Case study: a nanobody on the helical face of a tetratricopeptide repeat protein

The target is a tetratricopeptide repeat protein from Flammeovirgaceae, and the sequence used here may be a single domain of it. Proteins of this family are built from short helical repeats stacked side by side. The binder is a nanobody, a single antibody domain that reads its target mainly through three loops, CDR1, CDR2 and CDR3. Residues are numbered sequentially along each chain as shown, not by an antibody scheme. No laboratory measurement supports the structures or the outcomes below; all are computed predictions.

Target sequence: MSGNNSTDKLAEEFKKVKANIRKLKETGFFKEGIAIINEISKVSFDFDIHVAKNTPEEDLMVLLEDHRQLNYFQLNILAELLMLEGEIYYEMKNYEDSKICHEVALRIFMHIDERDENPYSIDIMDRMTKNMEMLQRIKTEMNK

Starting nanobody: EVQLVESGGGLVQAGGSLRLSCVASGITISKRLLAWYRQPPGNERDWVATIAGKSSKVADSVKGRFTVSRDNAKNTLYLQMNSLEPEDTATYYCWDNKEEIWGQGTLVTVSS

The site lies on helices near the end of the target chain, with a short loop at D116 and E117. It has two characters. One is greasy: L106, M110, M125, M128 and M132 offer flexible, nonpolar side chains. The other is acidic: D113, E114, E117 and D126 carry negative charge, and E133 lies close to M132.

In the starting model, binder L33 and A35 of CDR1 rest against the greasy part, L33 on L106, M110 and M132, and A35 on M132. W95 of CDR3 covers M132 and Q136. T50 of CDR2 touches M125 and hydrogen-bonds to T129. Nearer the acids, K31 lies against E114, K54 meets D113 and E114, and K57 forms a salt bridge with D126. Framework residue Y37 hydrogen-bonds to E133 and Q136. Each candidate below alters the baseline, meaning the best design so far.

The first candidate carries two swaps, K31G in CDR1 and K54R in CDR2. Variant K31G with K54R, scored against the target: a predicted gain in affinity, so both swaps enter the baseline. K31 had lain against target E114, and G31 makes only slight contact with M110 and E114. At position 54 the backbone hydrogen bond to D113 remains, while the arginine side chain adds hydrogen bonds to the backbone of E114 and D116. Those added bonds may outweigh the lost lysine contact, but the swaps came together and their shares cannot be separated.

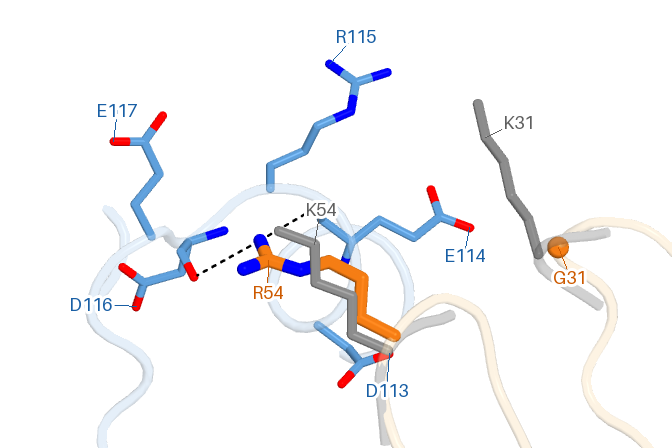
With old side chains in gray, new ones in orange and the target in blue, K31G and K54R are shown beside target residues D113, E114, R115, D116 and E117. Only one of the repeated predictions is pictured each time, with dashes for its possible hydrogen bonds; only those that persist from model to model count as bonds in the text.

The next candidate swaps a CDR3 aromatic for a small polar residue, W95N. Measured against the baseline, this substitution is predicted to underperform it by a wide margin, and the baseline stays. W95 had covered target M132 and Q136 with its broad ring. With asparagine there, the model finds no placement it can trust, so no new contacts can be read. A likely reason is that asparagine is too small and too polar to replace that nonpolar cover.

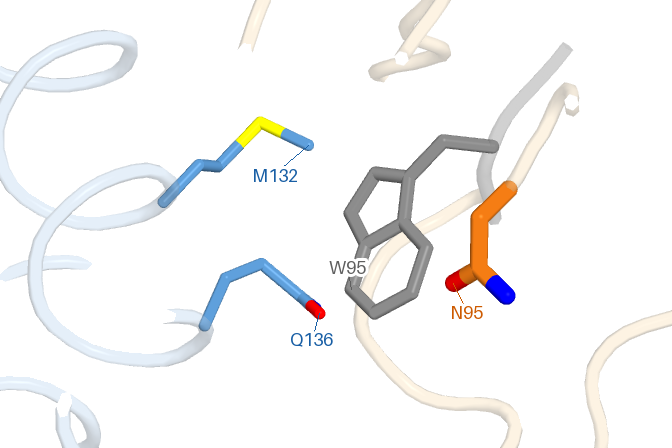
W95N beside target residues M132 and Q136.

Two swaps follow together, T50K in CDR2 and E100G in CDR3. In this variant, recognition of the target is predicted to be far poorer than in the baseline, which is kept. T50 had touched target M125 and hydrogen-bonded to T129. E100 had paired with target K99 and met K139, though with the like charge of E103 nearby. The variant has no dependable pose. A long, charged lysine probably suits the ground near M125 badly, but the loss cannot be assigned to either swap alone.

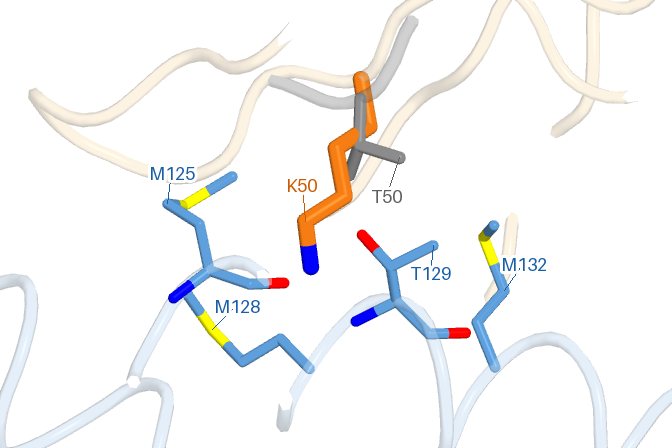
T50K, from the variant that also carries E100G, laid onto the earlier design's pose beside target residues M125, M128, T129 and M132.

Now CDR1 is altered at its greasy contact point, with L33G. Relative to the baseline, predicted binding deteriorates sharply, and the swap is dropped. L33 had filled space against target L106, M110 and M132. Glycine has no side chain to do so, and the model no longer settles on a reliable position. The lost nonpolar surface is the probable cause.

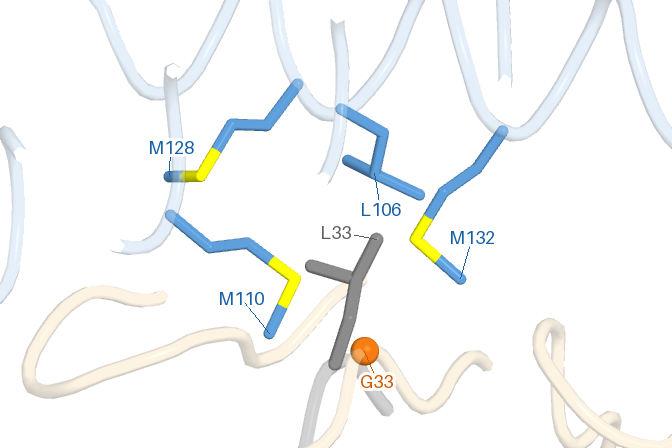
L33G beside target residues L106, M110, M128 and M132.

Another CDR1 candidate pairs G31K, which restores the original lysine, with R32W. In terms of binding the target, the pair presumably makes the binder far inferior to the baseline, which is unchanged. Both old residues had only light contacts, G31 with target M110 and E114, and R32 with M110. The new pose is too uncertain to show what either side chain does. The contacts leave the size of the loss unexplained, and the result does not isolate lysine at 31 from tryptophan at 32.

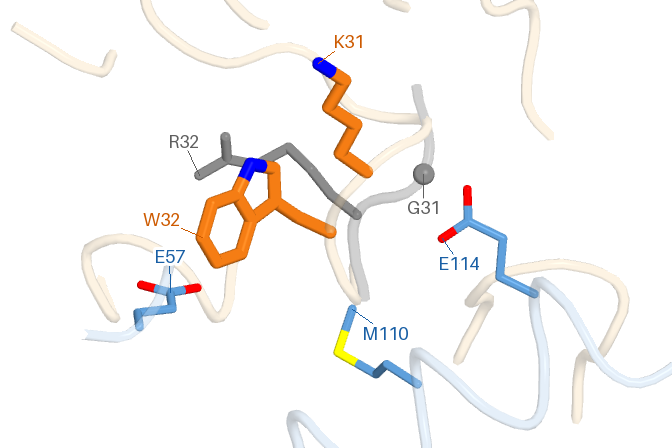
G31K and R32W beside target residues E57, M110 and E114.

Position 31 is then tested alone with an acid, G31E. Binding to the target after this swap is reduced, tentatively, by prediction, and the glycine stays. The new glutamate sits close to target E114, which carries the same charge. Nearby, binder K57 also loses its packing against D126. Repulsion between the two acids is a reasonable explanation.

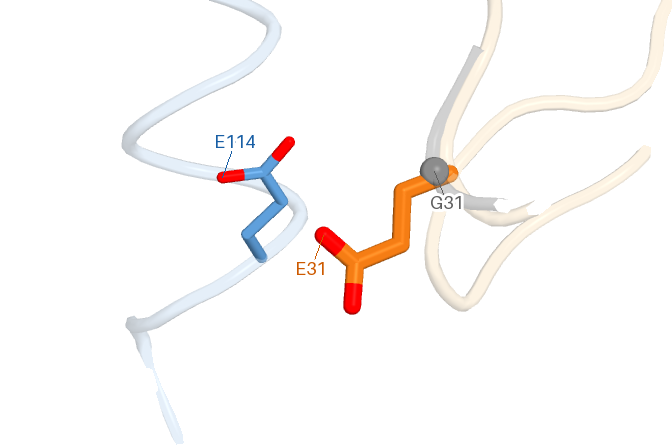
G31E beside target residue E114.

The next candidate joins L33D in CDR1 with N97F in CDR3. Variant L33D with N97F, scored against the target: a large predicted loss in affinity, and neither swap is kept. L33 had rested on target L106, M110 and M132, and N97 on M132. The variant yields no trustworthy pose. A charged aspartate among nonpolar side chains is a probable liability, yet the part played by phenylalanine at 97 remains unknown.

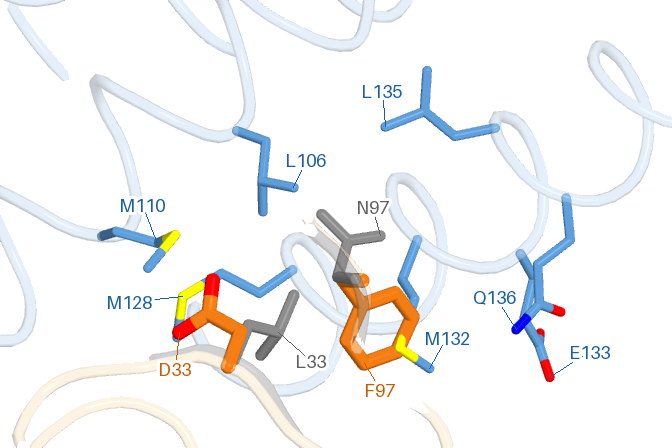
L33D and N97F laid onto the earlier design's pose beside target residues L106, M110, M128, M132, E133, L135 and Q136.

CDR2 returns with a nonpolar residue of branched shape, T50I. Set against the baseline, this substitution is predicted to underperform it, and threonine remains. Isoleucine keeps contact with target M125 and adds packing on T129 and M132, but it cannot make the hydrogen bond to T129. Around it, W47 gains contacts with M132 and E133, while Y37 loses its hydrogen bond to E133. The extra greasy contact apparently does not repay the lost polar ones.

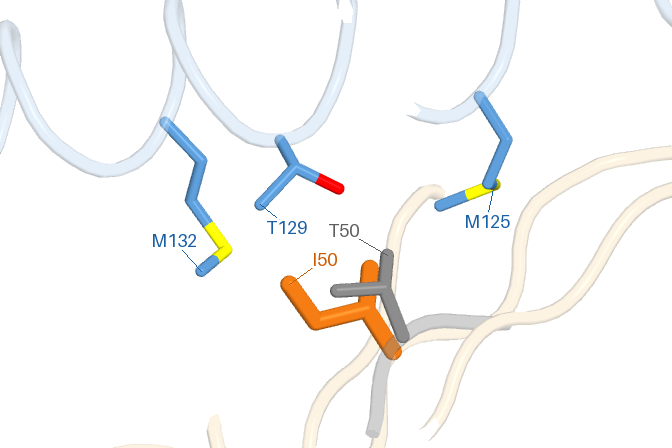
T50I beside target residues M125, T129 and M132.

Close by in CDR2, the candidate A52G removes a single methyl group. In this variant, recognition of the target is predicted to be improved over the baseline, and G52 is carried forward. A52 had packed on target M125 and M128; G52 only grazes D113 and M125. Meanwhile, neighboring S55 gains a backbone hydrogen bond to D113. The smaller residue may let the loop sit better against the target, though the contacts only hint at this.

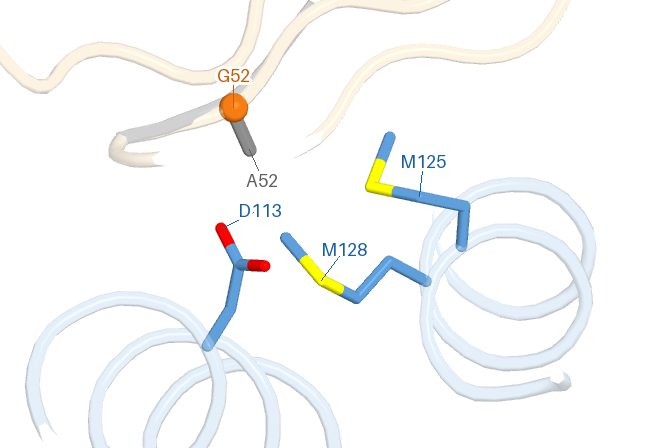
A52G beside target residues D113, M125 and M128.

Position 33 is tried with a larger aromatic, L33F. Relative to the baseline, predicted binding deteriorates, and leucine stays. Phenylalanine still meets target L106, M110 and M132 and also reaches M125 and M128. T50 gains packing on T129 and M132, but E100 loses its packing on K139. More contact here does not bring a better prediction; the ring's extra bulk may disturb the fit elsewhere.

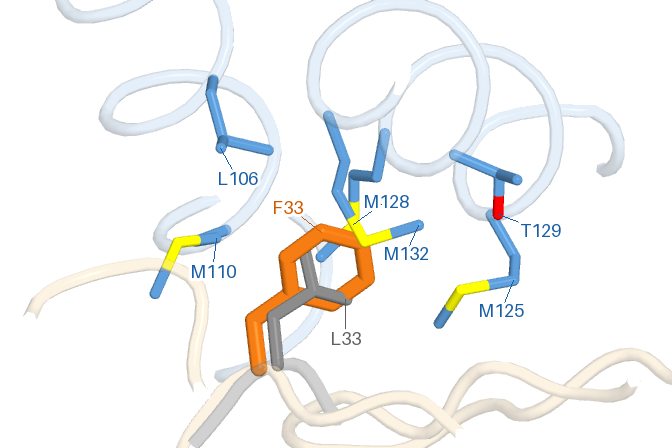
L33F beside target residues L106, M110, M125, M128, T129 and M132.

K57Q replaces a charged CDR2 side chain with a neutral one. In terms of binding the target, it presumably makes the binder superior to the baseline, and Q57 is carried forward. K57 had packed on target M125 and D126 and formed a salt bridge with D126. Q57 keeps the packing and hydrogen-bonds to both D126 and T129. Serving two polar partners may be worth more here than a single charge pair. The close approach of binder E100 to target E103 also disappears.

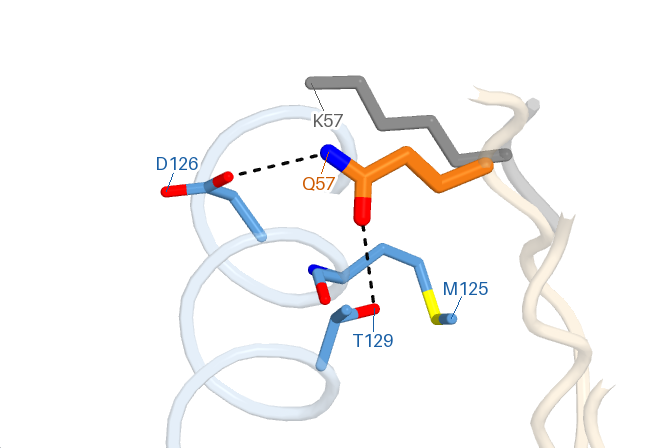
K57Q beside target residues M125, D126 and T129.

T50L brings another nonpolar side chain to position 50. Binding to the target after this swap is greatly reduced, tentatively, by prediction, and T50 stays. Threonine had combined contact with target M125 and a hydrogen bond to T129. Leucine cannot form that bond, which may contribute to the loss, but without a dependable pose the contacts cannot show why it fares so badly.

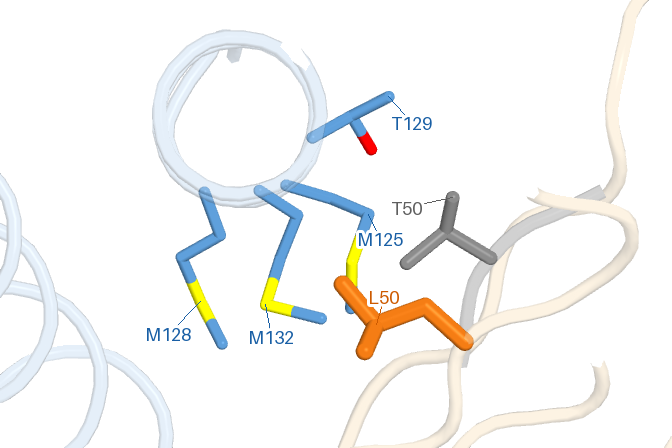
T50L beside target residues M125, M128, T129 and M132.

L33I makes a subtle change in CDR1, keeping the size and nonpolar character but moving the branch point. Variant L33I, scored against the target: a predicted loss in affinity, so leucine is retained. L33 now touches target L106, M110, M128 and M132; isoleucine keeps the first three and loses M132. Elsewhere, E100 regains its salt bridge with K99, and W102 packs on Q136. The altered shape probably fits M132 less well.

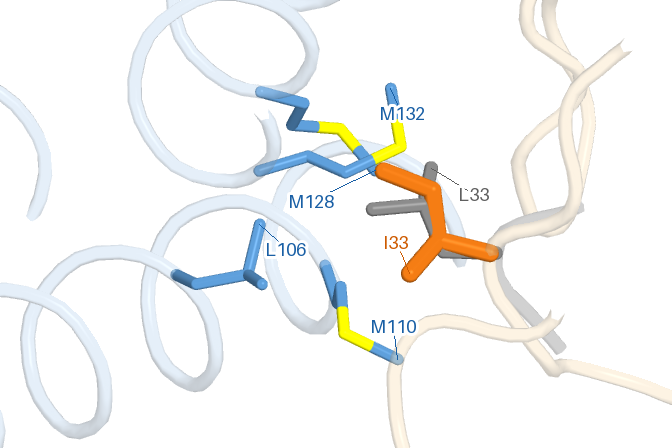
L33I beside target residues L106, M110, M128 and M132.

R54D reverses the charge at a CDR2 position facing the acids. Against the baseline, this substitution is predicted to underperform it by a wide margin, and arginine stays. R54 had packed on target D113, E114 and E117, with a backbone hydrogen bond to D113 and a side-chain bond to the backbone of E114. D54 holds no lasting contact with the target, and S55 loses its backbone bond to D113. Repulsion from the surrounding acids is a likely reason.

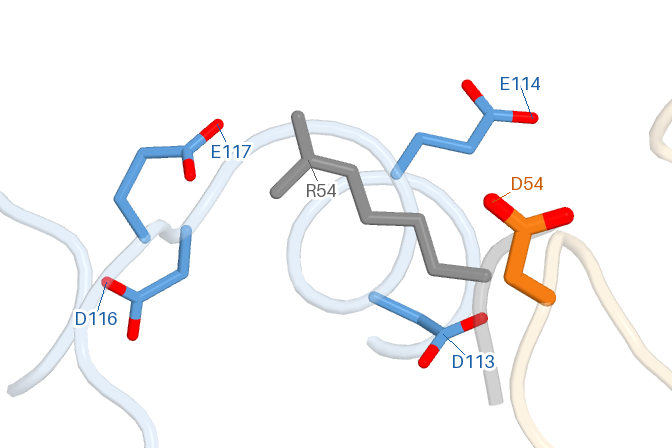
R54D beside target residues D113, E114, D116 and E117.

A35W puts a large aromatic where CDR1 has a very small side chain. In this variant, recognition of the target is predicted to be far poorer than in the baseline, which is kept. A35 had made a modest contact with target M132. Tryptophan is much larger, and the model gives no reliable pose for it. There is probably too little room at this position.

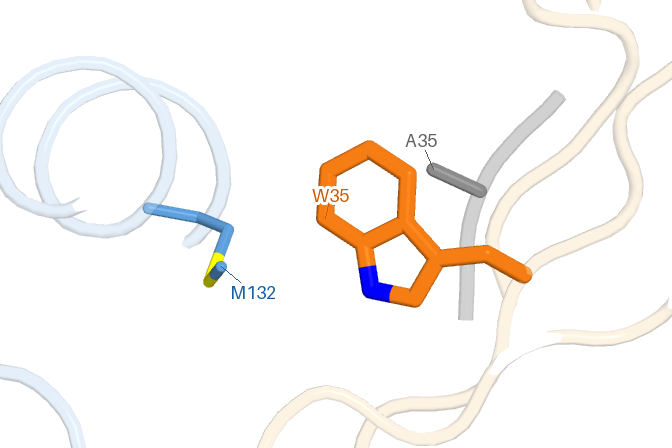
A35W beside target residue M132.

In CDR3, N97M exchanges a polar side chain for a longer, nonpolar one. Relative to the baseline, predicted binding deteriorates, and asparagine stays. N97 had packed on target M132; M97 reaches L106 instead. L33 loses contact with M128, and E100 loses its backbone hydrogen bond to K139. The new greasy contact seems not to make up for those losses.

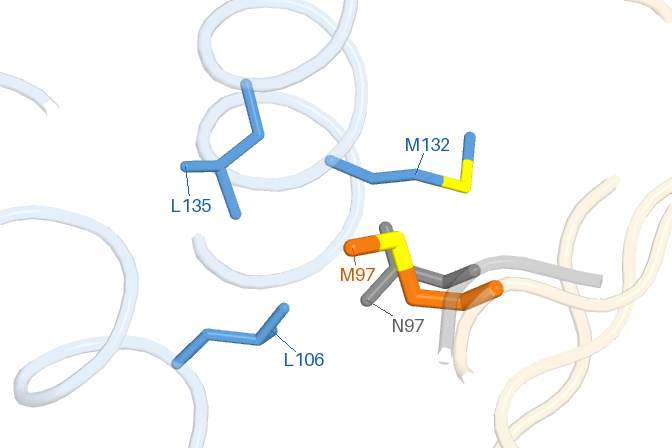
N97M beside target residues L106, M132 and L135.

Position 54 is tried again with R54H. In terms of binding the target, this swap presumably leaves the binder on par with the baseline, and arginine is retained. Histidine keeps the backbone hydrogen bond to target D113 and packs on that residue, but the contacts with E114 and E117 are gone. The arginine's wider reach may therefore add little to the prediction.

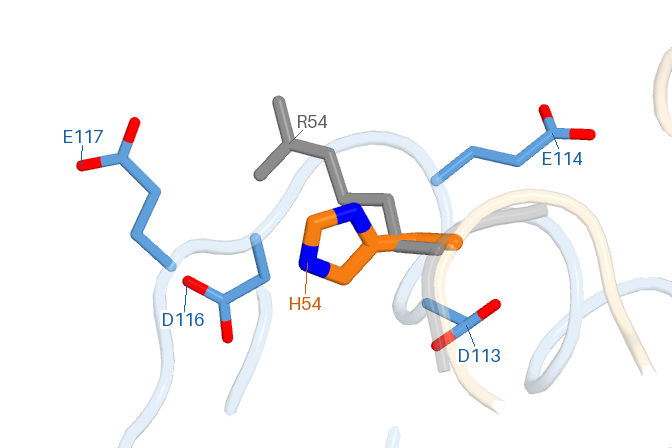
R54H beside target residues D113, E114, D116 and E117.

T50N offers a polar side chain in place of threonine. Binding to the target after this swap is greatly reduced, tentatively, by prediction, and T50 is kept. Asparagine retains the hydrogen bond to target T129 and packs on M132, but it loses the contact with M125. E100 again comes close to the like charge of E103. The bond to T129 alone is evidently not enough in the model.

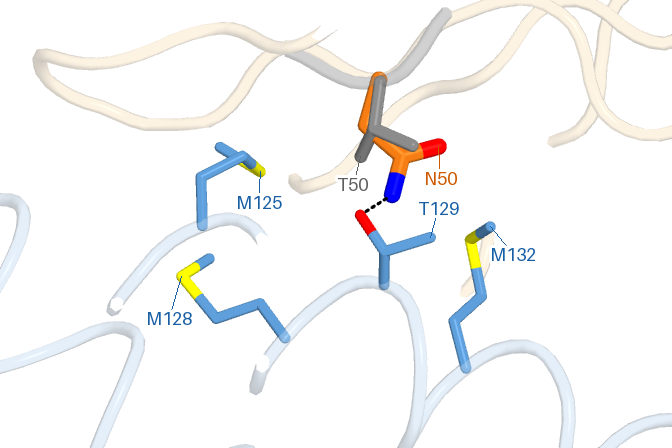
T50N beside target residues M125, M128, T129 and M132.

The best design overall carries four swaps from the start, K31G, A52G, K54R and K57Q, and its predicted binding is far better than that of the starting nanobody.

Final nanobody: EVQLVESGGGLVQAGGSLRLSCVASGITISGRLLAWYRQPPGNERDWVATIGGRSSQVADSVKGRFTVSRDNAKNTLYLQMNSLEPEDTATYYCWDNKEEIWGQGTLVTVSS

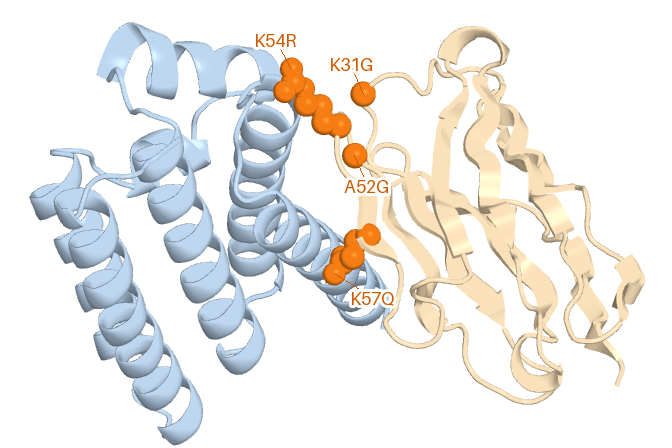
The whole final complex, with the target in pale blue, the binder in pale orange and the side chains that differ from the start as orange spheres.

What this target wants, as far as the predictions go, is a shaped nonpolar center with well-placed polar contacts around it. At binder position 33, leucine is favored against L106, M110, M128 and M132: glycine, phenylalanine and isoleucine each fare worse, as does aspartate in company with N97F. Position 95 favors tryptophan over asparagine, and position 35 favors small alanine over tryptophan. At 97, asparagine is preferred to methionine, while phenylalanine was tried only alongside L33D.

Position 50 asks for threonine, which is small, touches M125 and bonds to T129. Isoleucine, leucine and asparagine all lose ground, and lysine does so together with E100G. At 52, glycine is favored over alanine, and at 57, neutral glutamine over lysine, so positive charge is not always the best answer to a nearby acid.

Facing D113 and E114, arginine and histidine look equivalent at 54, whereas aspartate is strongly disfavored. Glutamate is also disfavored at 31; whether glycine truly beats lysine there is unsettled, because both comparisons included a second swap. The need for E100 is likewise unresolved. The predictions favor keeping L33, T50 and W95, avoiding added acids near D113 and E114, and judging a swap by the contacts it costs as well as those it gains.